Engineer: The binder covers a mostly helical surface on a histidine phosphatase family protein, where aromatic and aliphatic side chains lie among charged ones.

The target is: MTDTNTQNRTWYFVRHGETDWNAEKRMQGQWESNLNENGKGHADVNGRWLATLPIEHIWASPQIRVRQTAEIISKHVPLAANPNFDDRLKEWSSGDWSGMLYADIAKERPDEWAKWVEDRYNYRPPNGENFVDLEVRADSFFKDASKVNAETVAVLAHGFIIRVMVSRLAGLSQADVLAVKQTNDTVIRVRQSDGETIIDHFVGGIGPHAGLPLGEQGAA

The starting minibinder, 91 residues long, is: DDDEADANDDDFVITALAAIPLIAKRRGLQDLDASEVVGKFTGDDFAIIDRYLRKVVPSASRRERLLRFLRRERDDYNHHGHHHHNAFNFN

Computed backbone of the complex, before any changes:
Amino acid sequence: MTDTNTQNRTWYFVRHGETDWNAEKRMQGQWESNLNENGKGHADVNGRWLATLPIEHIWASPQIRVRQTAEIISKHVPLAANPNFDDRLKEWSSGDWSGMLYADIAKERPDEWAKWVEDRYNYRPPNGENFVDLEVRADSFFKDASKVNAETVAVLAHGFIIRVMVSRLAGLSQADVLAVKQTNDTVIRVRQSDGETIIDHFVGGIGPHAGLPLGEQGAA
Amino acid sequence: DDDEADANDDDFVITALAAIPLIAKRRGLQDLDASEVVGKFTGDDFAIIDRYLRKVVPSASRRERLLRFLRRERDDYNHHGHHHHNAFNFN
């Protein structure tokens, strides 16, 4: 258990809207790309839904795609206009793979790609991070976030860092972290109450759906 | 829709892309892009890919879906060439 705080708190982990680089399967990491038109729609739909919630505090990744998401959300949730930006919420660093299409990485660096596929949690791209590195900065963030007096909070961030943050709150296995599937309009809710942790999620403001968002194509 | 959902699933595409260089190296196709390599897959290539997937994908149903996905991408490439939108060529 990495967080033994028994305070009651509800977390909303909000992924940024789709970017052009998401759509073209280009590795972003800590490099910057802009929301596309679908991504602006994702942010607007989430903003309308988040406006129904009693959010008291917002942390956000400082990366441009999250700032753009927060700006759109702020049209519905004024608190999102000035979130608490925190570098520890940046996406996973993809190191030397940054800016490359997935297919080009796999072609030009096939041994690196194979190692990553074989151990997605622990492999570090050259000059990049693994998920264990994300655990370290997530734990550091949660230590400071525990000092903020708020019952309902939001974190605006990215796909990989969100998986790890949810894992640190809920004690997930590495397999569970790797099974998470998030669309760019997914919000994961983690409710901490009386020593219990409950996970559910919303897609496009629709939910709650019980548990983690998993890629269960047959579930429909 | 299963095929569309699979193509939009990054983990699915990431895993499929690990199998393609394996075939490309065995057949001397390393200069081709992923779609061109997939377009040249033979039945023997799919058998090799299946063996690789058993190493990295524990779920038999996911392996079968990955193989079906790759067969569809091969068939789409051979019908349309690289003008069609697919999981490996987005430009």

How do they meet?

Analyst: All structures and outcomes here are computed, and none is measured. The binder's second helix lays I14 and L17 against target Y102 and W113, while its D10 and D11 form salt bridges, with target K25 and with target R120 and R163, respectively. From the fourth helix, V56 rests on target V117 and E118. Each round is compared with the parent, the best design so far.

Engineer: Do D to Q at position 11 and I to M at position 14 make a better or a worse binder?

Analyst: A far worse one, by prediction, so the parent stays. Glutamine removes the charge that pairs with target R120 and R163, and flexible methionine replaces a branched side chain nestled against target Y102, W113 and W116. Either could matter, but the variant cannot be reliably placed on the target.

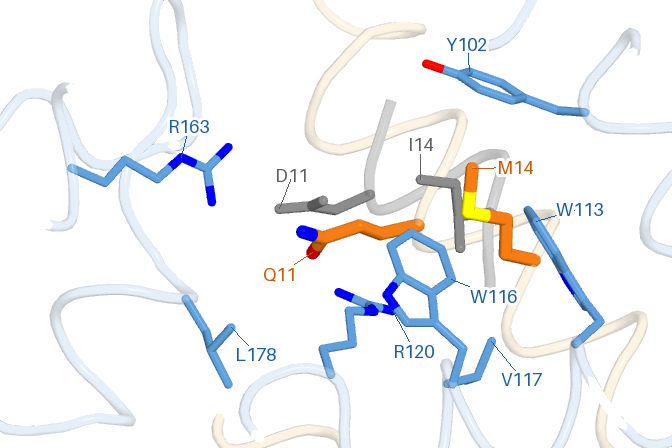
Binder edits D to Q at 11 and I to M at 14, with old side chains gray, new ones orange, and target residues including W113, R120 and R163 blue. Throughout, dashed lines are the polar contacts of just the one model drawn; the text counts only contacts that most of the models share.

Engineer: Should L to V at position 17 and S to A at position 35 go into affinity maturation?

Analyst: Yes, they boost predicted binding, and this becomes the parent. Valine keeps leucine's contacts with target Y102, A103 and W113 and adds A106. Position 35, in the third helix, has no lasting contact either way. Elsewhere, binder V13 meets target K25, while binder D10 loses its hydrogen bond to target Y102. Neither edit can be credited alone.

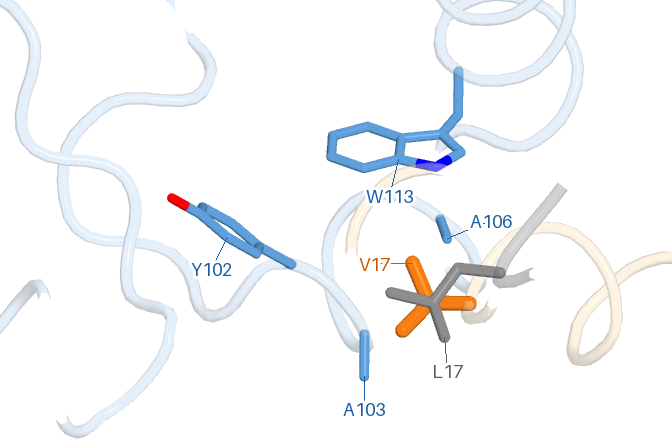
L to V at binder position 17, beside target Y102, A103, A106 and W113.

Engineer: How does D to Q at position 76 alter recognition of the target?

Analyst: Predicted recognition is about unchanged, and the edit is not kept. Neither side chain engages the target from this spot in the fifth helix, which may be why losing the charge matters little.

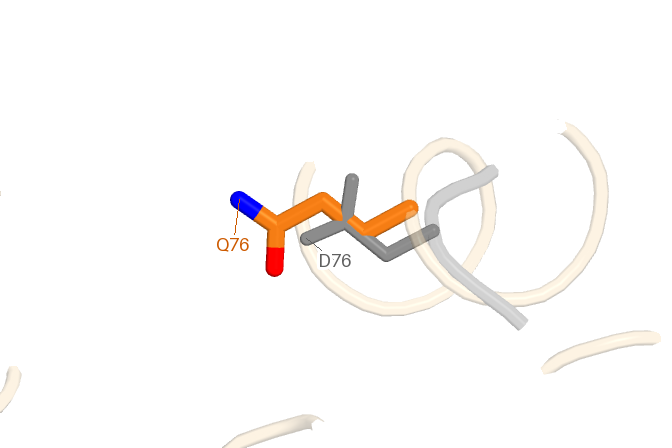
D to Q at binder position 76, with no target residue near enough to draw.

Engineer: Rate R to H at position 54 for its effect on binding.

Analyst: Most likely neutral, the prediction says, so the parent stands. This fourth-helix position holds no persistent target contact as arginine or as the shorter, largely uncharged histidine.

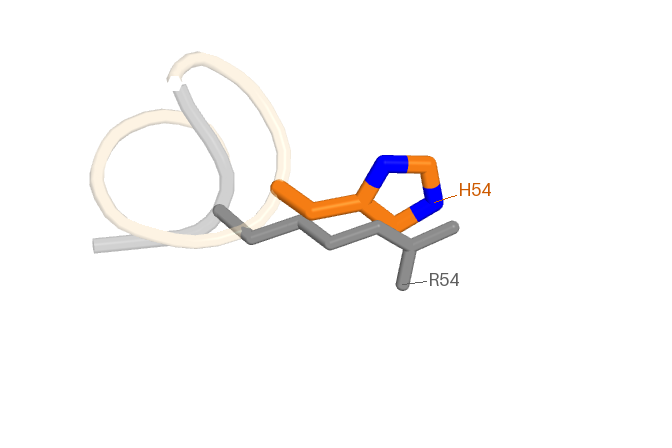
R to H at binder position 54, with no target residue in range.

Engineer: Does binding strengthen with I to G at position 14, I to W at 20, Y to K at 52 and P to V at 58?

Analyst: No, predicted binding weakens sharply, and all are dropped. Glycine strips away the side chain that meets the target's aromatic patch, and tryptophan adds bulk where binder I20 lies against target A103 and K107. Binder Y52 only grazes the target, and P58, in a loop, has no regular partner there. No dependable bound arrangement emerges, so the blame cannot be divided.

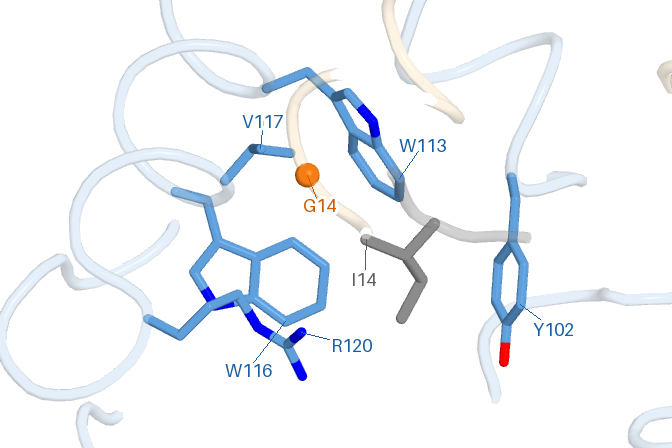
I to G at binder position 14, overlaid on the parent's pose among target Y102, W113 and W116.

Engineer: Is the binder better or worse with V to L at position 17, I to V at 20, R to H at 54 and L to H at 66?

Analyst: Better, as modelled, and all four carry forward. Leucine still meets target Y102, A103 and W113 but gives up A106, and the smaller V20 loses isoleucine's contacts with target A103 and K107. Positions 54 and 66 remain without stable target contacts. The binder shifts, regaining its D10 hydrogen bond to target Y102 and its A18 contact with target V117, but losing its D11 bridge to target R163. The new seating may explain the gain, though this round isolates no edit.

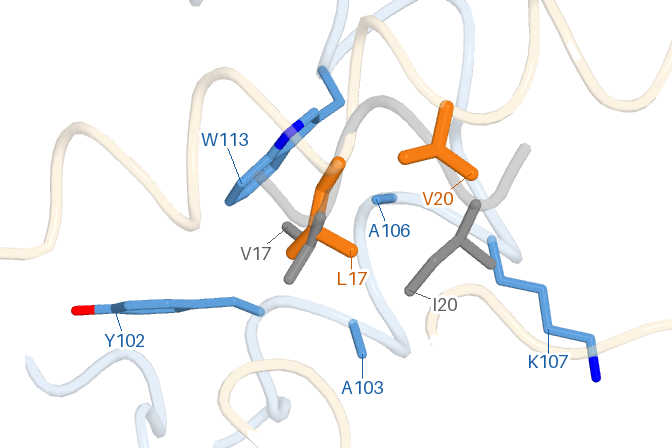
V to L at binder position 17 and I to V at 20, near target Y102, A103, K107 and W113.

Engineer: Does A to R at position 5 belong in affinity maturation?

Analyst: No, it is expected to undermine binding, so alanine stays. Alanine in this first helix has no settled contact, and arginine merely brushes target G218. The binder moves, gaining contacts such as its P58 against target L178, but its D9 loses packing with target K181 and its D10 parts from target Y102. Those losses plausibly outweigh the gains.

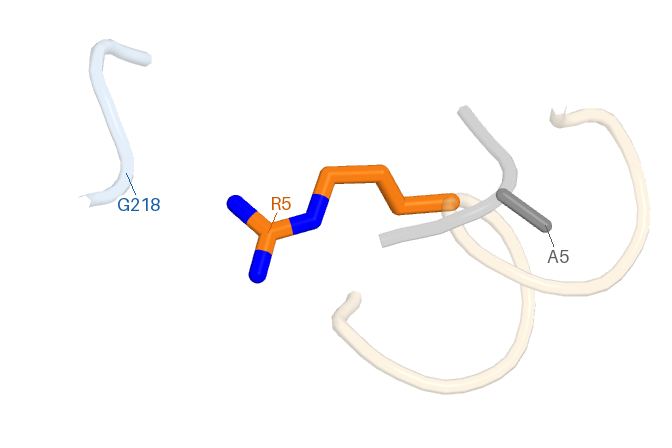
A to R at binder position 5, beside target G218.

Engineer: What happens to recognition with I to L at position 14 and F to M at position 90?

Analyst: Predicted recognition worsens greatly, and neither is kept. In the parent, I14 fits against target Y102, W113, W116 and R120, and loop residue F90 leans on target E24 and K25. The variant finds no trustworthy placement. Leucine is similarly hydrophobic but branches differently, so shape may matter, although losing the ring at 90 could also contribute.

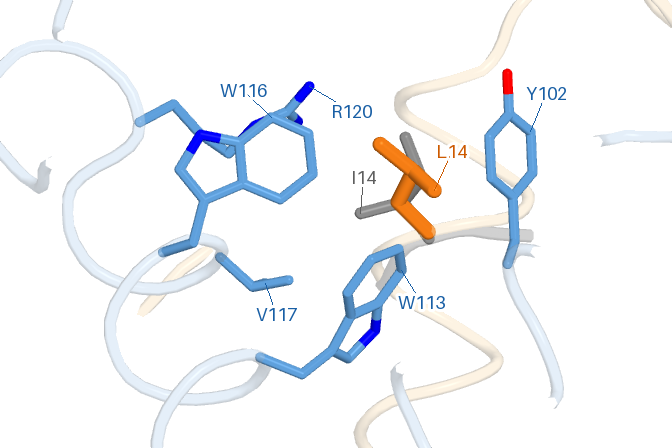
I to L at binder position 14, among target Y102, W113, W116 and R120.

Engineer: How do you rate V to I at position 56 with R to F at position 65?

Analyst: Most likely very harmful, going by the prediction, so the parent remains. Binder V56 sits against target V117 and E118, where an extra carbon might crowd the fit. Binder R65, in the fifth helix, touches target E216, an acidic neighbour that probably suits arginine better than phenylalanine. The variant's placement is too uncertain to check either idea.

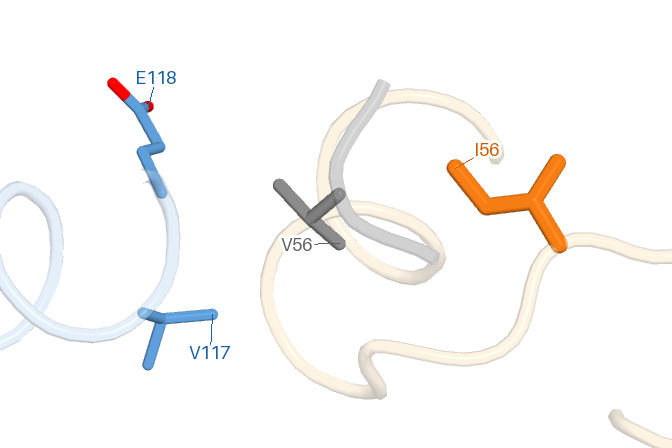
V to I at binder position 56, overlaid on the parent's pose beside target V117 and E118.

Engineer: Does E to R at position 64 give stronger binding than the parent's?

Analyst: No, computed binding roughly matches it, and glutamate stays. Neither residue engages the target from the fifth helix, consistent with a tolerated charge reversal.

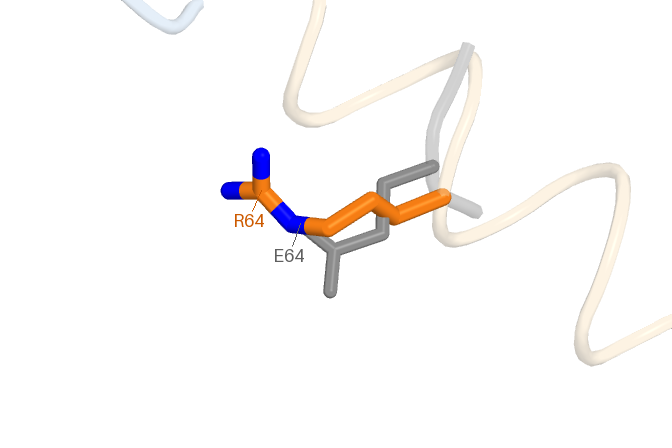
E to R at binder position 64, with no target residue close enough to show.

Engineer: Does V to I at position 20 make a better or a worse binder?

Analyst: A worse one in the prediction, so valine stays. Neither side chain holds a target contact here, yet the binder shifts. Its D9, D10 and V56 lose packing against target K181, Y102 and E118, respectively, while new contacts include a hydrogen bond from its S59 to target E216. This lone edit supports valine in this parent, perhaps through how the second helix settles.

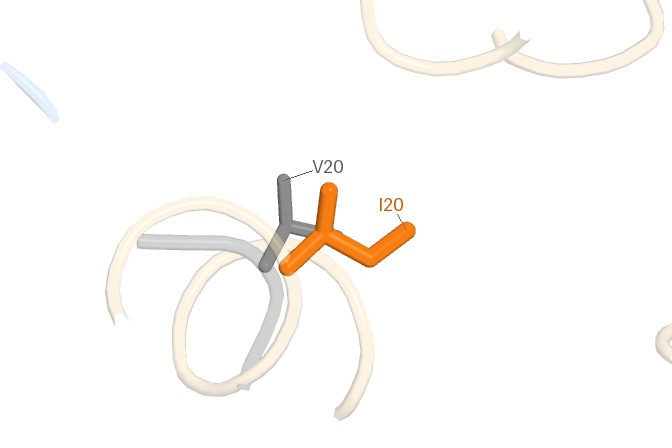
V to I at binder position 20, with no target residue nearby.

Engineer: Should P to A at position 21 be taken into affinity maturation?

Analyst: Yes, it is predicted to improve binding and gives the new parent. Proline has no sustained contact in the parent, and alanine only skims target A106 and P110. The clearer gains lie elsewhere: binder D11 recovers its bridge to target R163, binder K25 pairs with target D111, and binder D31 makes a backbone hydrogen bond to target K107. Proline lacks the amide hydrogen that helices use for bonding, so alanine may let the second helix present its charges better.

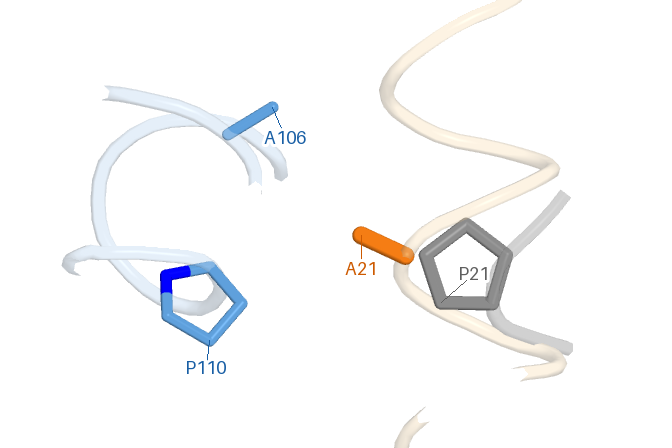
P to A at binder position 21, beside target A106 and P110.

Engineer: How is recognition altered by I to K at position 14, R to S at 62, F to Y at 90 and N to P at 91?

Analyst: Modelled recognition worsens, and the set is dropped. Lysine keeps the contacts with target Y102, W113 and W116 and the backbone hydrogen bond to W113, but loses R120. Its hydrocarbon stem may partly stand in for isoleucine, while its charge may sit poorly near that arginine. Serine removes a positive charge close to target K181, Y90 lightly touches target A23 and E24, and P91 loses a faint contact with target L101. Binder L17 also leaves target W113. No single cause is established.

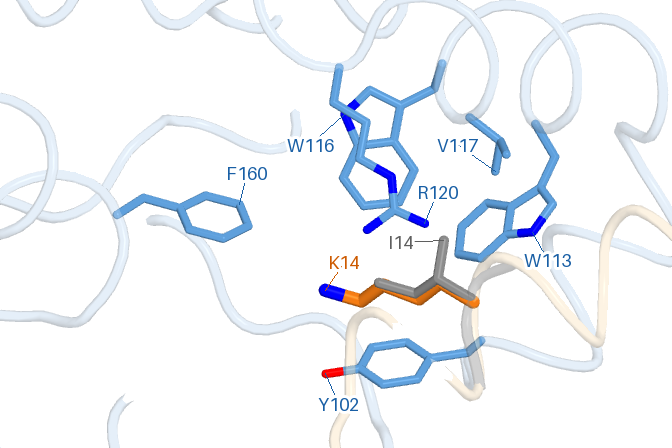
I to K at binder position 14, among target Y102, W113, W116 and R120.

Engineer: Rate A to V at position 7, D to V at 11, L to F at 17 and K to L at 25.

Analyst: Very harmful to predicted binding, so none is retained, and no credible complex emerges. Binder A7 scarcely reaches target K25, but binder D11 bridges target R120, R163 and K181, and binder K25 pairs with target D111. Hydrophobic replacements cannot make those salt bridges. Phenylalanine may also be too large for leucine's place against target Y102, A103 and W113.

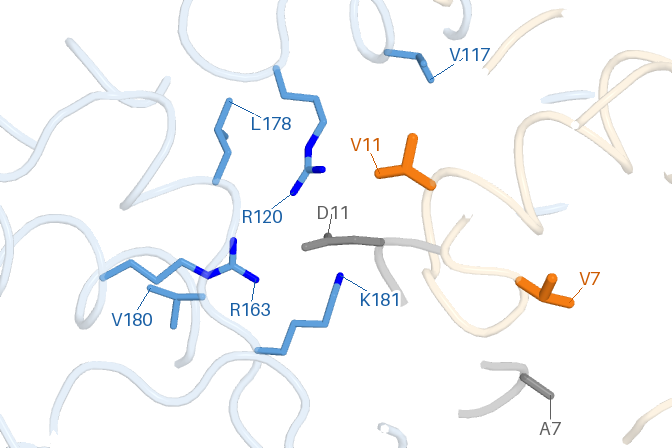
D to V at binder position 11 and A to V at 7, with target R120, R163 and K181.

Engineer: Does N to S at position 86 bring stronger binding?

Analyst: No, expected binding is comparable, and the parent is unchanged. Neither loop residue has a steady partner on the target. Binder D10 and F90 gain packing against target K25 and E24, respectively, without evident benefit.

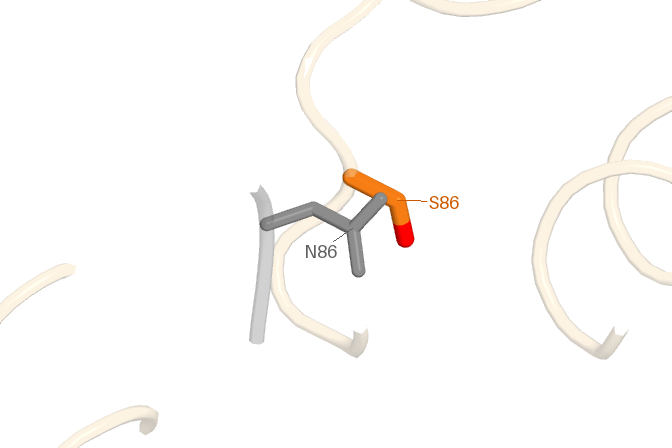
N to S at binder position 86, with no target residue within drawing distance.

Engineer: Which design is best overall?

Analyst: The one from the round that puts alanine at position 21: DDDEADANDDDFVITALAAVALIAKRRGLQDLDAAEVVGKFTGDDFAIIDRYLHKVVPSASRRERHLRFLRRERDDYNHHGHHHHNAFNFN

Its predicted binding is far better than the starting design's, with a confidently modelled interface. It carries I to V at 20, P to A at 21, S to A at 35, R to H at 54 and L to H at 66. Position 17 is leucine again.

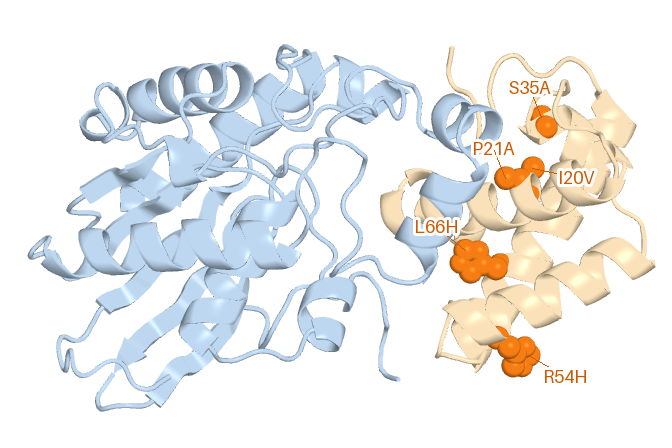
The final complex, with the target pale blue, the binder pale orange and side chains that differ from the start as orange spheres.

Engineer: What does this target want from a binder?

Analyst: The predictions favor a hydrophobic centre of moderate bulk: isoleucine at binder position 14 against target Y102, W113 and W116, leucine or valine at 17 beside it, and valine at 56 against target V117 and E118. Around it they favor complementary charges. Binder D9, D10 and D11 meet target K181, K25, R120 and R163, binder D33 meets target K107, and binder K25 and K55 meet target D111 and E118.

Single edits support alanine over proline at 21, valine over isoleucine at 20 and alanine over arginine at 5, despite little direct contact. The predictions also argue against replacing I14, neutralising D11, or adding bulk beyond leucine at 17 or valine at 56, though those warnings rest on combined edits.